# Designing a minibinder against a DUF3558 family protein

The target was a DUF3558 family protein from Rhodococcus corynebacterioides.

Target sequence: MAELWDPCSLPAEALEGVGVEPGVVDSTDEVLEPSARWRTCSFRGSNSVRWTIYSTDTSYADVRTSPSAREPRDTNIGDRDAVIYKGPADPVLAECFVALPTSTGAVELKIADTDGEADWLELCTRAESTARALLPYLPR

Starting binder sequence: DEEIKKKQKELLEMFEDYLEKNPKNIDKLYNVLDLAEGMLSYGIIDEEEYNKIEEKIKELLKKN

Predicted structure:
């Protein structure tokens, strides 16, 4: 199994600190096991948003240049490199991603607006803020 | 190559079947979207394949 960090392992205190309901939905490991070089965990947030955290063995450079990484903006979260991006074109939901490199690949945080009220700038600001708050719990 | 494409096709069929079994469960539709986006980001599927899954999810969401 893997040496990949499991985002469902985030402790309750970390989740409470960023206003996320503990409500784990992990449907991928049972269905997509053979090629799944990633782990994922989804959470409910305030104002009808959905958070999803990915842990992958795909390199940060490859994530950053994928077709999903549209309009990427390089930044720093604490002392760590990060990229913020909008995700695939013509999306089902308005969403924003923050990705950070790890020693085994990358971690991504995604916020998605299920209600259609939030704008992209707000979503990306929340994603960056949340990544900063979670930083002590994320793998290096 | 051919093994990767075969696995890719099997994964897409699994997604479509999962969506057909759960057409009204909004959380499960979003789970499939999350997985498909991950597969696109990690190079497991291409944009054409991703768009097929996305369009199915959009269709099902309209019915809810």
């Amino acid at each position: 199994m893997a040496e990949l960090w499991d985002p469902c392992s985030l402790p309750a205190e970390a989740l409470e600190g960023v206003g996320v309901e503990p409500g784990v939905v992990d449907s991928t490991d049972e269905v997509l096991e053979p090629s799944a070089r990633w782990r994922t965990c989804s959470f409910r947030g305030s104002n009808s948003v959905r958070w999803t955290i990915y842990s992958t063995d795909t390199s940060y450079a490859d994530v950053r240049t994928s077709p999903s990484a549209r309009e990427p903006r390089d930044t720093n979260i604490g002392d760590r490199d990060a990229v913020i991006y909008k995700g695939p074109a013509d999306p089902v939901l308005a969403e924003c991603f923050v990705a950070l490199p790890t020693s085994t690949g990358a971690v991504e945080l995604k916020i998605a607006d299920t209600d259609g009220e939030a704008d992209w700038l707000e979503l990306c600001t929340r994603a960056e803020s949340t990544a900063r708050a979670l930083l002590p719990y994320l793998p290096r | 190559d051919e093994e990767i494409k075969k696995k890719q096709k099997e994964l897409l069929e699994m997604f479509e079947d999962y969506l057909e079994k759960n057409p009204k469960n909004i959380d499960k539709l979003y789970n499939v979207l999350d997985l498909a986006e991950g597969m696109l980001s990690y190079g497991i599927i291409d944009e054409e394949e991703y768009n097929k899954i996305e369009e199915k999810i959009k269709e099902l969401l309209k019915k809810n």

Nothing was measured in a lab, and every structure and outcome here is a computed prediction.

Trial 1. The binder swaps were Glu37→Phe and Tyr50→Val. Glu37 had formed a salt bridge with the target's Lys110, close to Glu95, and rested against Pro88 and Phe97; Tyr50 also touched Pro88. Against the starting design, which served as the first template, the computed outcome was strongly negative for binding. No reliable complex emerged. Losing the charge pair or the cover over Pro88 could have been responsible.

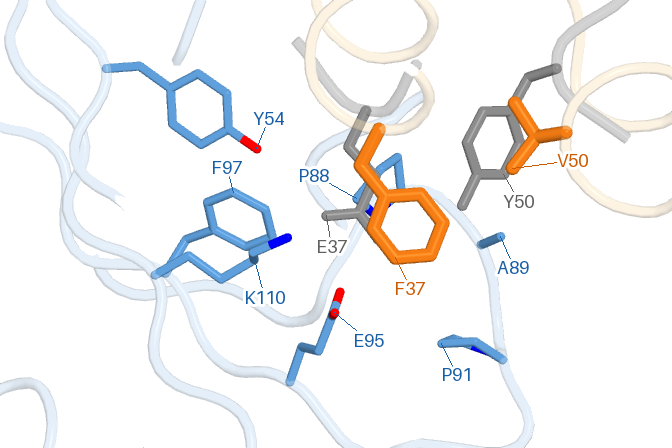
Glu37→Phe and Tyr50→Val near the target's Pro88, Phe97 and Lys110, with old side chains gray, new ones orange and target residues blue. Dashes in these pictures mark polar contacts in a single prediction; the text follows the consensus of the predictions, so the two can differ.

Trial 2. Asp34→Asn was paired with Glu54→Lys. Asp34 had made salt bridges to the target's Arg50 and Lys110 and hydrogen bonds to Ser42, Thr52 and, through the backbone, Tyr54. Glu54 had hydrogen-bonded to the target's Val92 backbone. Binding was expected to fall far below the template's, and the binder could not be placed with confidence. Asparagine keeps aspartate's shape without its charge, making the salt bridges a likely loss, although Lys54 may have contributed.

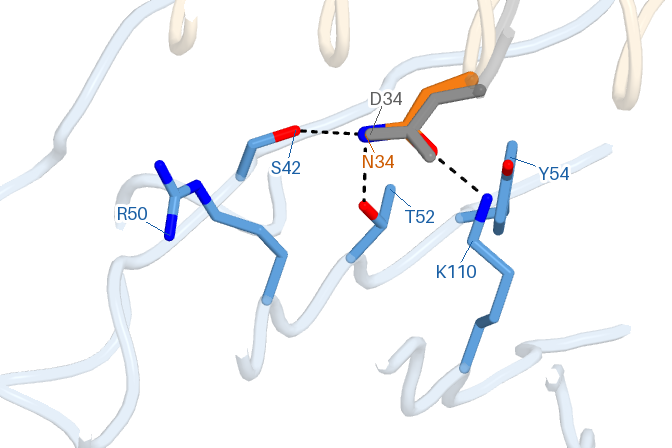
Asp34→Asn among the target's Arg50, Thr52 and Lys110.

Trial 3. The swaps were Ser41→Tyr and Glu54→Phe, replacing hydrogen-bond partners of the target's Ser68 and Val92. The template was predicted to remain the better binder. Tyr41 reached the target's Tyr85, Pro88 and Phe97, and Phe54 lay against Ala89, Val92 and Leu93, but the binder's Tyr30, Leu33 and Leu40 each lost a contact. The bulky rings may have nudged their neighbours away.

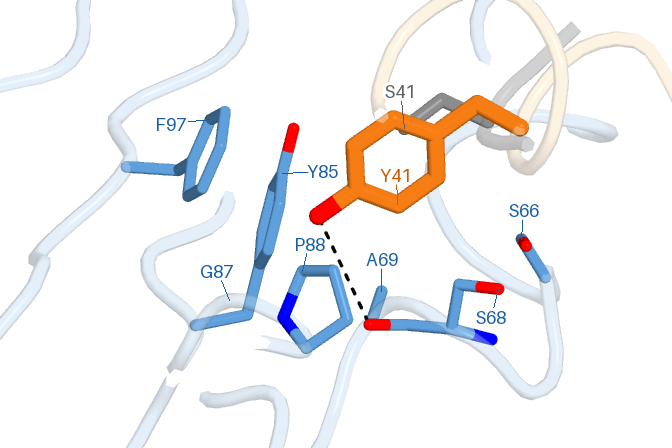
Ser41→Tyr beside the target's Ser68, Tyr85 and Phe97.

Trial 4. Gly38→Tyr came with Leu40→Ser. Gly38 had only grazed the target's Tyr54, while Leu40 rested on Pro67, Ser68 and Pro88. Predicted affinity went down sharply, with no dependable binding arrangement. There may have been no room for a ring at the glycine, and serine would give up leucine's nonpolar surface.

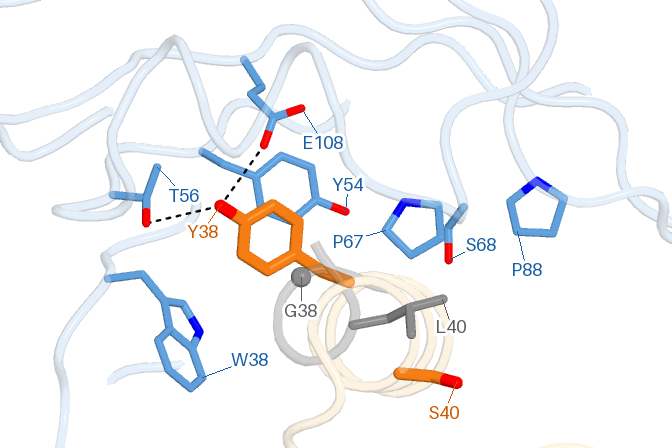
Gly38→Tyr and Leu40→Ser near the target's Tyr54, Pro67 and Pro88.

Trial 5. This trial combined Asp34→Gln, Glu37→Asn and Ser41→Met. Both acids had paired with the target's Lys110, and Ser41 had hydrogen-bonded to Ser68. Modelled binding deteriorated severely, leaving no trustworthy complex. Neutralizing both partners of Lys110 was a plausible cause, though the methionine's effect could not be separated.

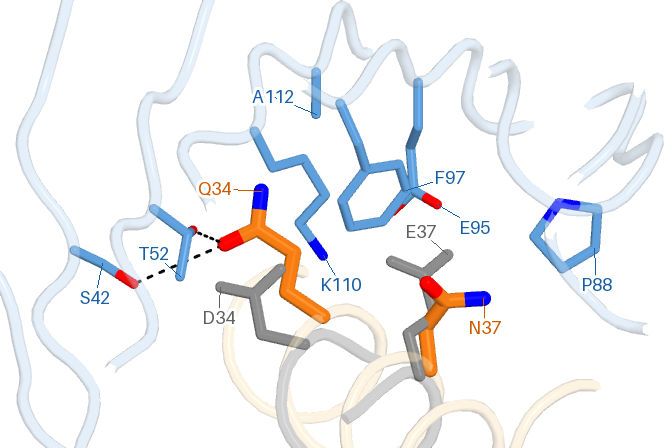
Asp34→Gln and Glu37→Asn around the target's Thr52, Glu95 and Lys110.

Trial 6. The swaps were Tyr30→Ser and Asn31→Gln. Tyr30 had lain against the target's Arg50, Leu93 and Thr114, and Asn31 had hydrogen-bonded to Arg50. Predicted affinity hardly moved, and the template was kept. Ser30 retained only the Arg50 contact, while Gln31 touched the target's Asp26. Neither the ring nor the hydrogen bond appeared essential.

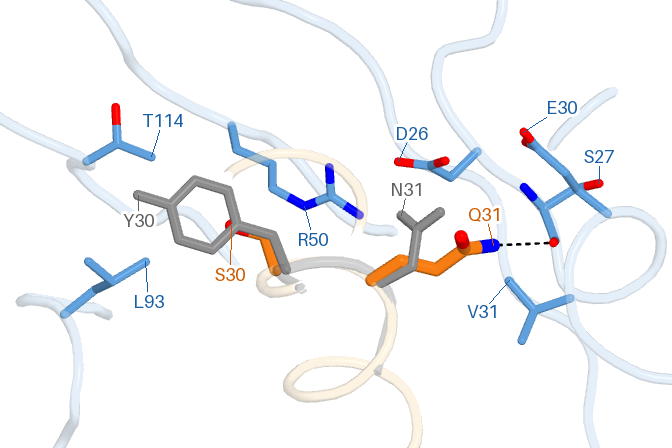
Tyr30→Ser and Asn31→Gln near the target's Asp26, Arg50 and Leu93.

Trial 7. Asp34→Glu accompanied Leu40→Val. Asp34 had bridged the target's Arg50 and Lys110, and Leu40 had covered Pro67, Ser68 and Pro88. The computed result was heavily unfavorable for binding, and the binder's placement was uncertain. Glutamate keeps the charge but adds a carbon, which may have put its carboxylate out of register; the valine was not tested separately.

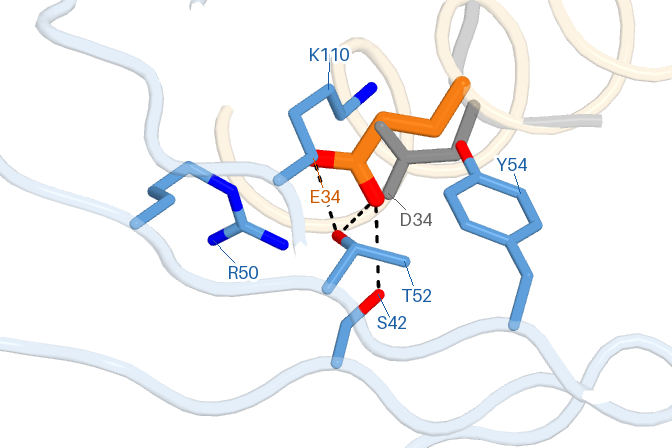
Asp34→Glu beside the target's Ser42, Arg50, Thr52 and Lys110.

Trial 8. The swaps were Asn31→Phe, Leu35→Met and Tyr42→Trp. On the target, Asn31 had bonded to Arg50, Leu35 had touched Thr28, Leu32 and Trp38, and Tyr42 had sat among Trp38, Tyr54, Thr56, Thr58 and Val63 while hydrogen-bonding to Glu108. Binding was expected to increase, and this variant became the template. Phe31 spread across the target's Asp26, Ser27, Thr28, Val31, Thr40 and Ser42, Met35 added Val31 and Thr40, and Trp42 kept a bond to Glu108. Burying more surface probably helped, though no single swap could be credited.

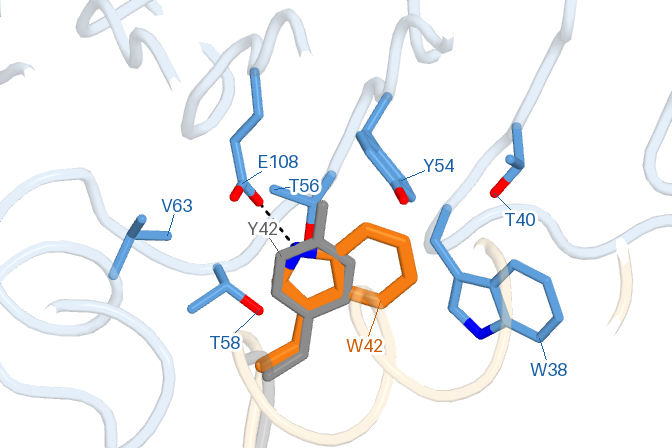
Tyr42→Trp among the target's Trp38, Tyr54, Thr56 and Glu108.

Trial 9. In the first helix, Leu11→His joined Tyr18→Val. Leu11 had touched the target's Leu32 and Trp38, and Tyr18 its Val31. The variant was predicted to outperform the template and replaced it. His11 only skimmed its former partners, Val18 stayed on Val31, and the second helix both gained and lost contacts. These changes did not clearly explain the gain.

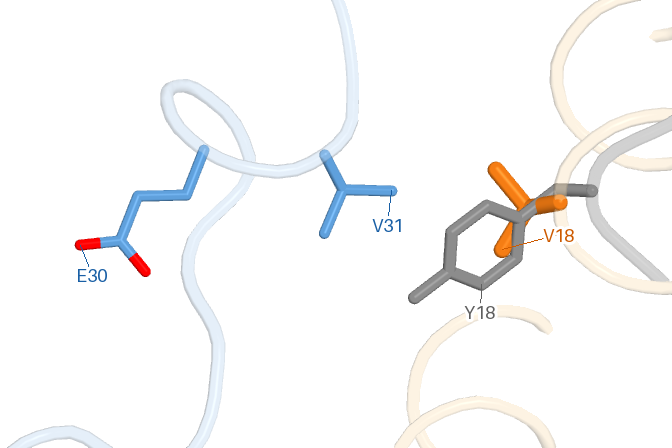
Tyr18→Val next to the target's Glu30 and Val31.

Trial 10. The swaps were Lys28→Arg and Tyr30→Phe. Lys28 had formed a salt bridge with the target's Asp26 and touched Val31; Tyr30 lay on Arg50, Leu93 and Thr114. Predicted affinity held steady, so the template stayed. Arg28 preserved the bridge and Phe30 lost only Thr114, suggesting that both substitutes did much the same jobs.

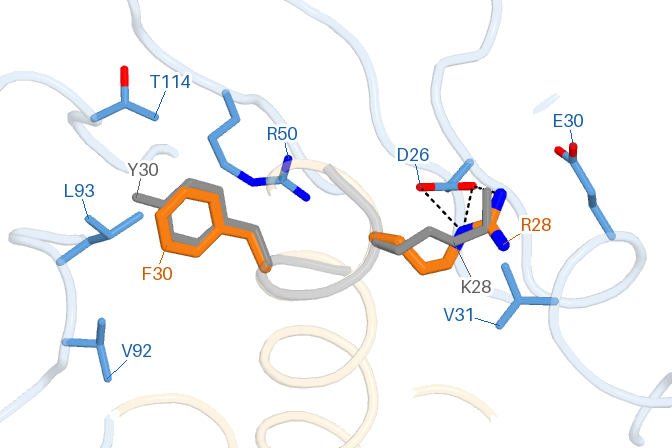
Lys28→Arg and Tyr30→Phe near the target's Asp26, Arg50 and Leu93.

Trial 11. Glu54→Asp and Lys58→Ile changed two third-helix residues that leaned on the target's Val92. Modelled binding remained comparable, and neither swap was kept. Both residues left Val92, with Asp54 approaching the like charge of the target's Asp90 and Ile58 just brushing it. This edge of the interface seemed to contribute little.

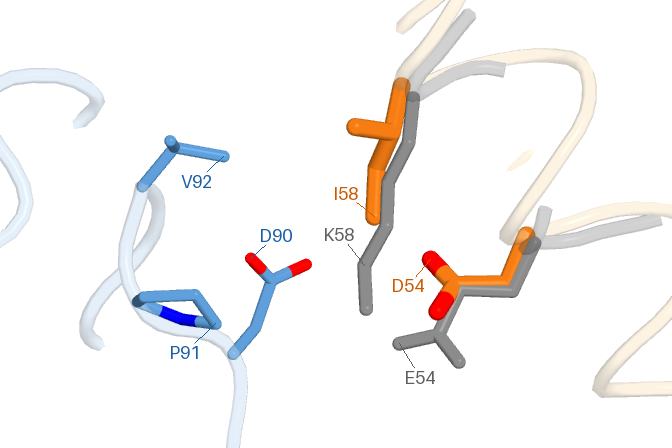
Glu54→Asp and Lys58→Ile by the target's Asp90, Pro91 and Val92.

Trial 12. This trial brought together Phe31→Tyr, Tyr50→Phe and Glu54→Asp. Phe31 had covered a broad target patch including Thr28, Val31 and Thr40; Tyr50 touched Pro88, and Glu54 touched Val92. Predicted affinity moved downward. Tyr31 retained only the target's Asp26 and Val31, whereas Phe50 stayed on Pro88. Asp54 had been tolerated in trial 11, so the likeliest explanation was a poor fit for the added hydroxyl at position 31.

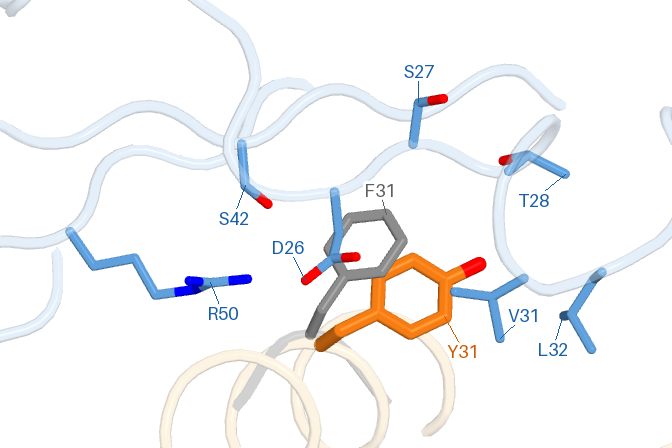
Phe31→Tyr near the target's Asp26, Thr28 and Val31.

Trial 13. The swaps were Ser41→Ile and Glu48→Lys. Ser41 had a backbone hydrogen bond with the target's Ser66, and Glu48 had no lasting target contact. The computed outcome was positive for binding, and both swaps entered the template. Ile41 kept that bond and added packing against the target's Tyr85 and Phe97. A compact nonpolar side chain plausibly suited these rings, although Lys48, still out of contact, might have helped indirectly.

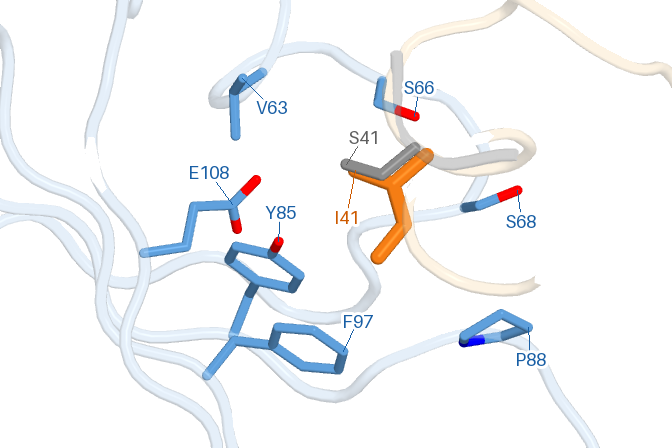
Ser41→Ile beside the target's Ser66, Tyr85 and Phe97.

Trial 14. Phe15→Tyr was paired with Trp42→Ser. Phe15 had touched the target's Leu32 and Trp38, while Trp42 lay against Trp38, Tyr54, Thr56 and Thr58 and bonded to Glu108. Binding was expected to decrease steeply from the template's. Tyr15 kept only Leu32, and Ser42 only Thr58. Emptying the space that tryptophan had filled was probably the main cost.

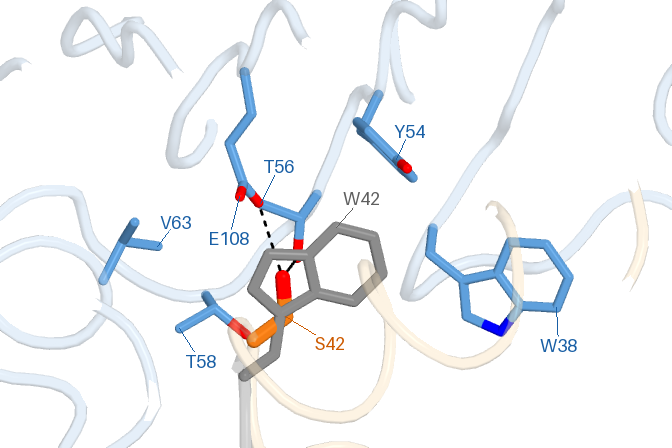
Trp42→Ser among the target's Trp38, Tyr54, Thr58 and Glu108.

Trial 15. The swaps were Met35→Asn and Met39→Phe. Met35 had touched the target's Leu32, Trp38 and Thr40, and Met39 its Trp38. The variant was predicted to be the better binder and became the template. Asn35 left Trp38 but hydrogen-bonded to Thr40, while Phe39 rested on Trp38. The new bond, ring-to-ring packing, or both may have helped.

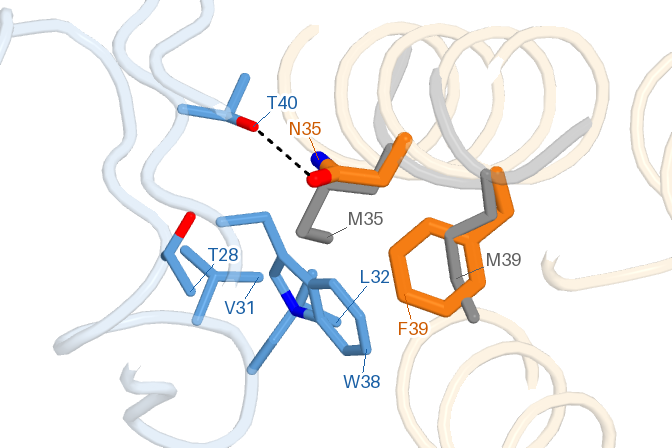
Met35→Asn and Met39→Phe near the target's Leu32, Trp38 and Thr40.

Trial 16. Phe15→Leu came with Leu40→Val. Phe15 had rested on the target's Leu32, and Leu40 on Ser68 and Pro88. Predicted affinity stayed level, leaving the template in place. Leu15 only grazed Leu32, but Val40 held both contacts. This tolerance of valine pointed toward Asp34→Glu as the cause of the drop in trial 7, albeit on a different template.

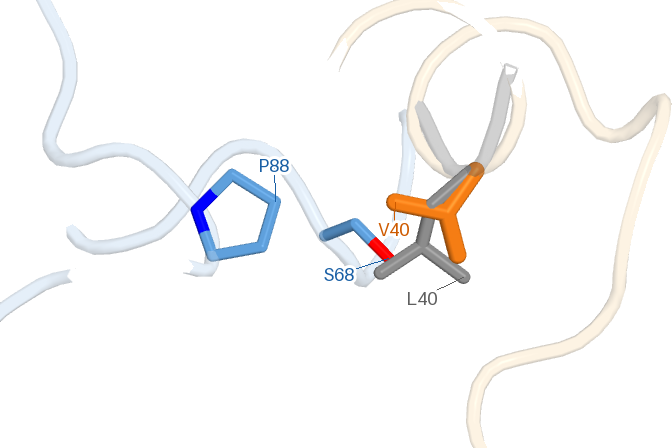
Leu40→Val against the target's Ser68 and Pro88.

Trial 17. The swaps were Asp27→Gln and Lys58→Met. Asp27 had touched the target's Val25 and formed a salt bridge with Arg44, and Lys58 had leaned on Val92. Modelled binding was about the same, and the template was retained. Gln27 hydrogen-bonded to the target's Arg50, perhaps offsetting the lost bridge, while Met58 stayed on Val92.

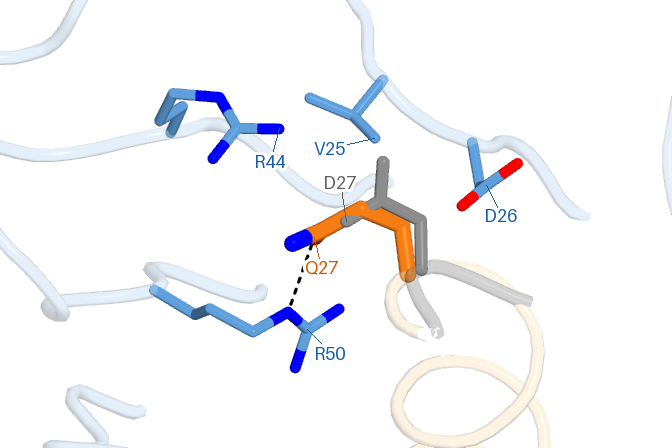
Asp27→Gln near the target's Val25, Arg44 and Arg50.

Trial 18. Phe15→Asn and Tyr50→Asp replaced rings that lay on the target's Leu32 and Pro88, respectively. Predicted affinity fell a long way. Neither new residue held a stable contact, and the binder's Phe31 and Asn35 also lost packing. Small polar groups were probably poor partners for these nonpolar target residues.

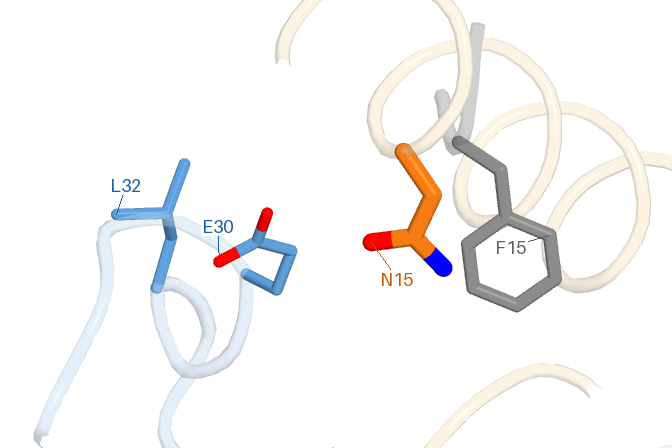
Phe15→Asn beside the target's Glu30 and Leu32.

Trial 19. The swaps were Leu40→Ser and Ile41→His. Leu40 had touched the target's Ser68 and Pro88, and Ile41 its Ser68 and Phe97, with a backbone bond to Ser66. The computed outcome was strongly negative for binding. Ser40 lost its hold, while His41 added hydrogen bonds to the target's Ser68 and Tyr85. These apparently did not make up for giving up two nonpolar side chains.

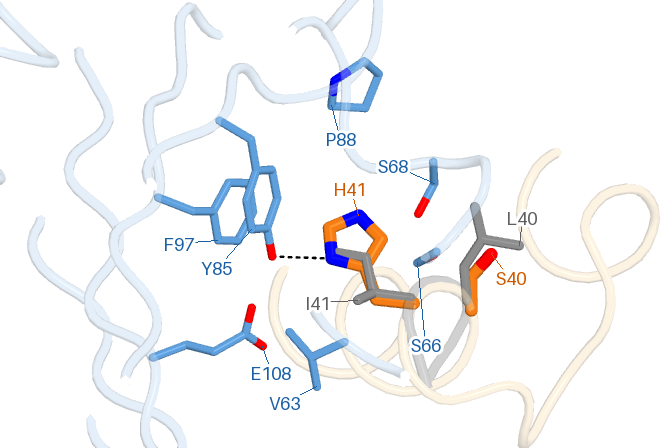
Leu40→Ser and Ile41→His near the target's Ser68, Tyr85 and Pro88.

The best design was the template from trial 15, which carried Leu11→His, Tyr18→Val, Asn31→Phe, Leu35→Asn (by way of methionine), Met39→Phe, Ser41→Ile, Tyr42→Trp and Glu48→Lys. It was predicted to bind far better than the starting design, with a confidently modelled interface.

Final binder sequence: DEEIKKKQKEHLEMFEDVLEKNPKNIDKLYFVLDNAEGFLIWGIIDEKEYNKIEEKIKELLKKN

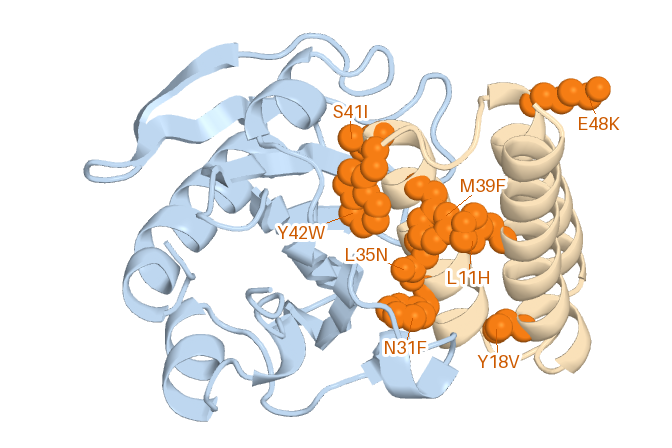
The final complex, with the target pale blue, the binder pale orange and side chains that differ from the start as orange spheres.

Swaps were always made in groups, so the preferences at single positions are inferences. The predictions favored an interface carried by the binder's second helix, with Asp34 between the target's Arg50 and Lys110 and Glu37 also paired with Lys110. Every variant that altered either acid fared far worse, even one that only lengthened Asp34.

Around this charged core, they favored Phe31 on the target's Thr28, Val31 and Thr40 patch, Asn35 bonded to Thr40, and Phe39 on Trp38. Binder position 42 suited a large aromatic able to donate a hydrogen bond to the target's Glu108. Position 41 suited isoleucine against Phe97, and position 40 leucine or valine against Pro88. Nonpolar cover from Phe15 and Tyr50 also seemed worth keeping, while binder positions 27, 28, 30, 54 and 58 accepted some substitutions.

The predictions argued against tyrosine at binder position 31, bulk at Gly38, tyrosine or histidine at 41, and small polar residues at 15, 40, 42 and 50.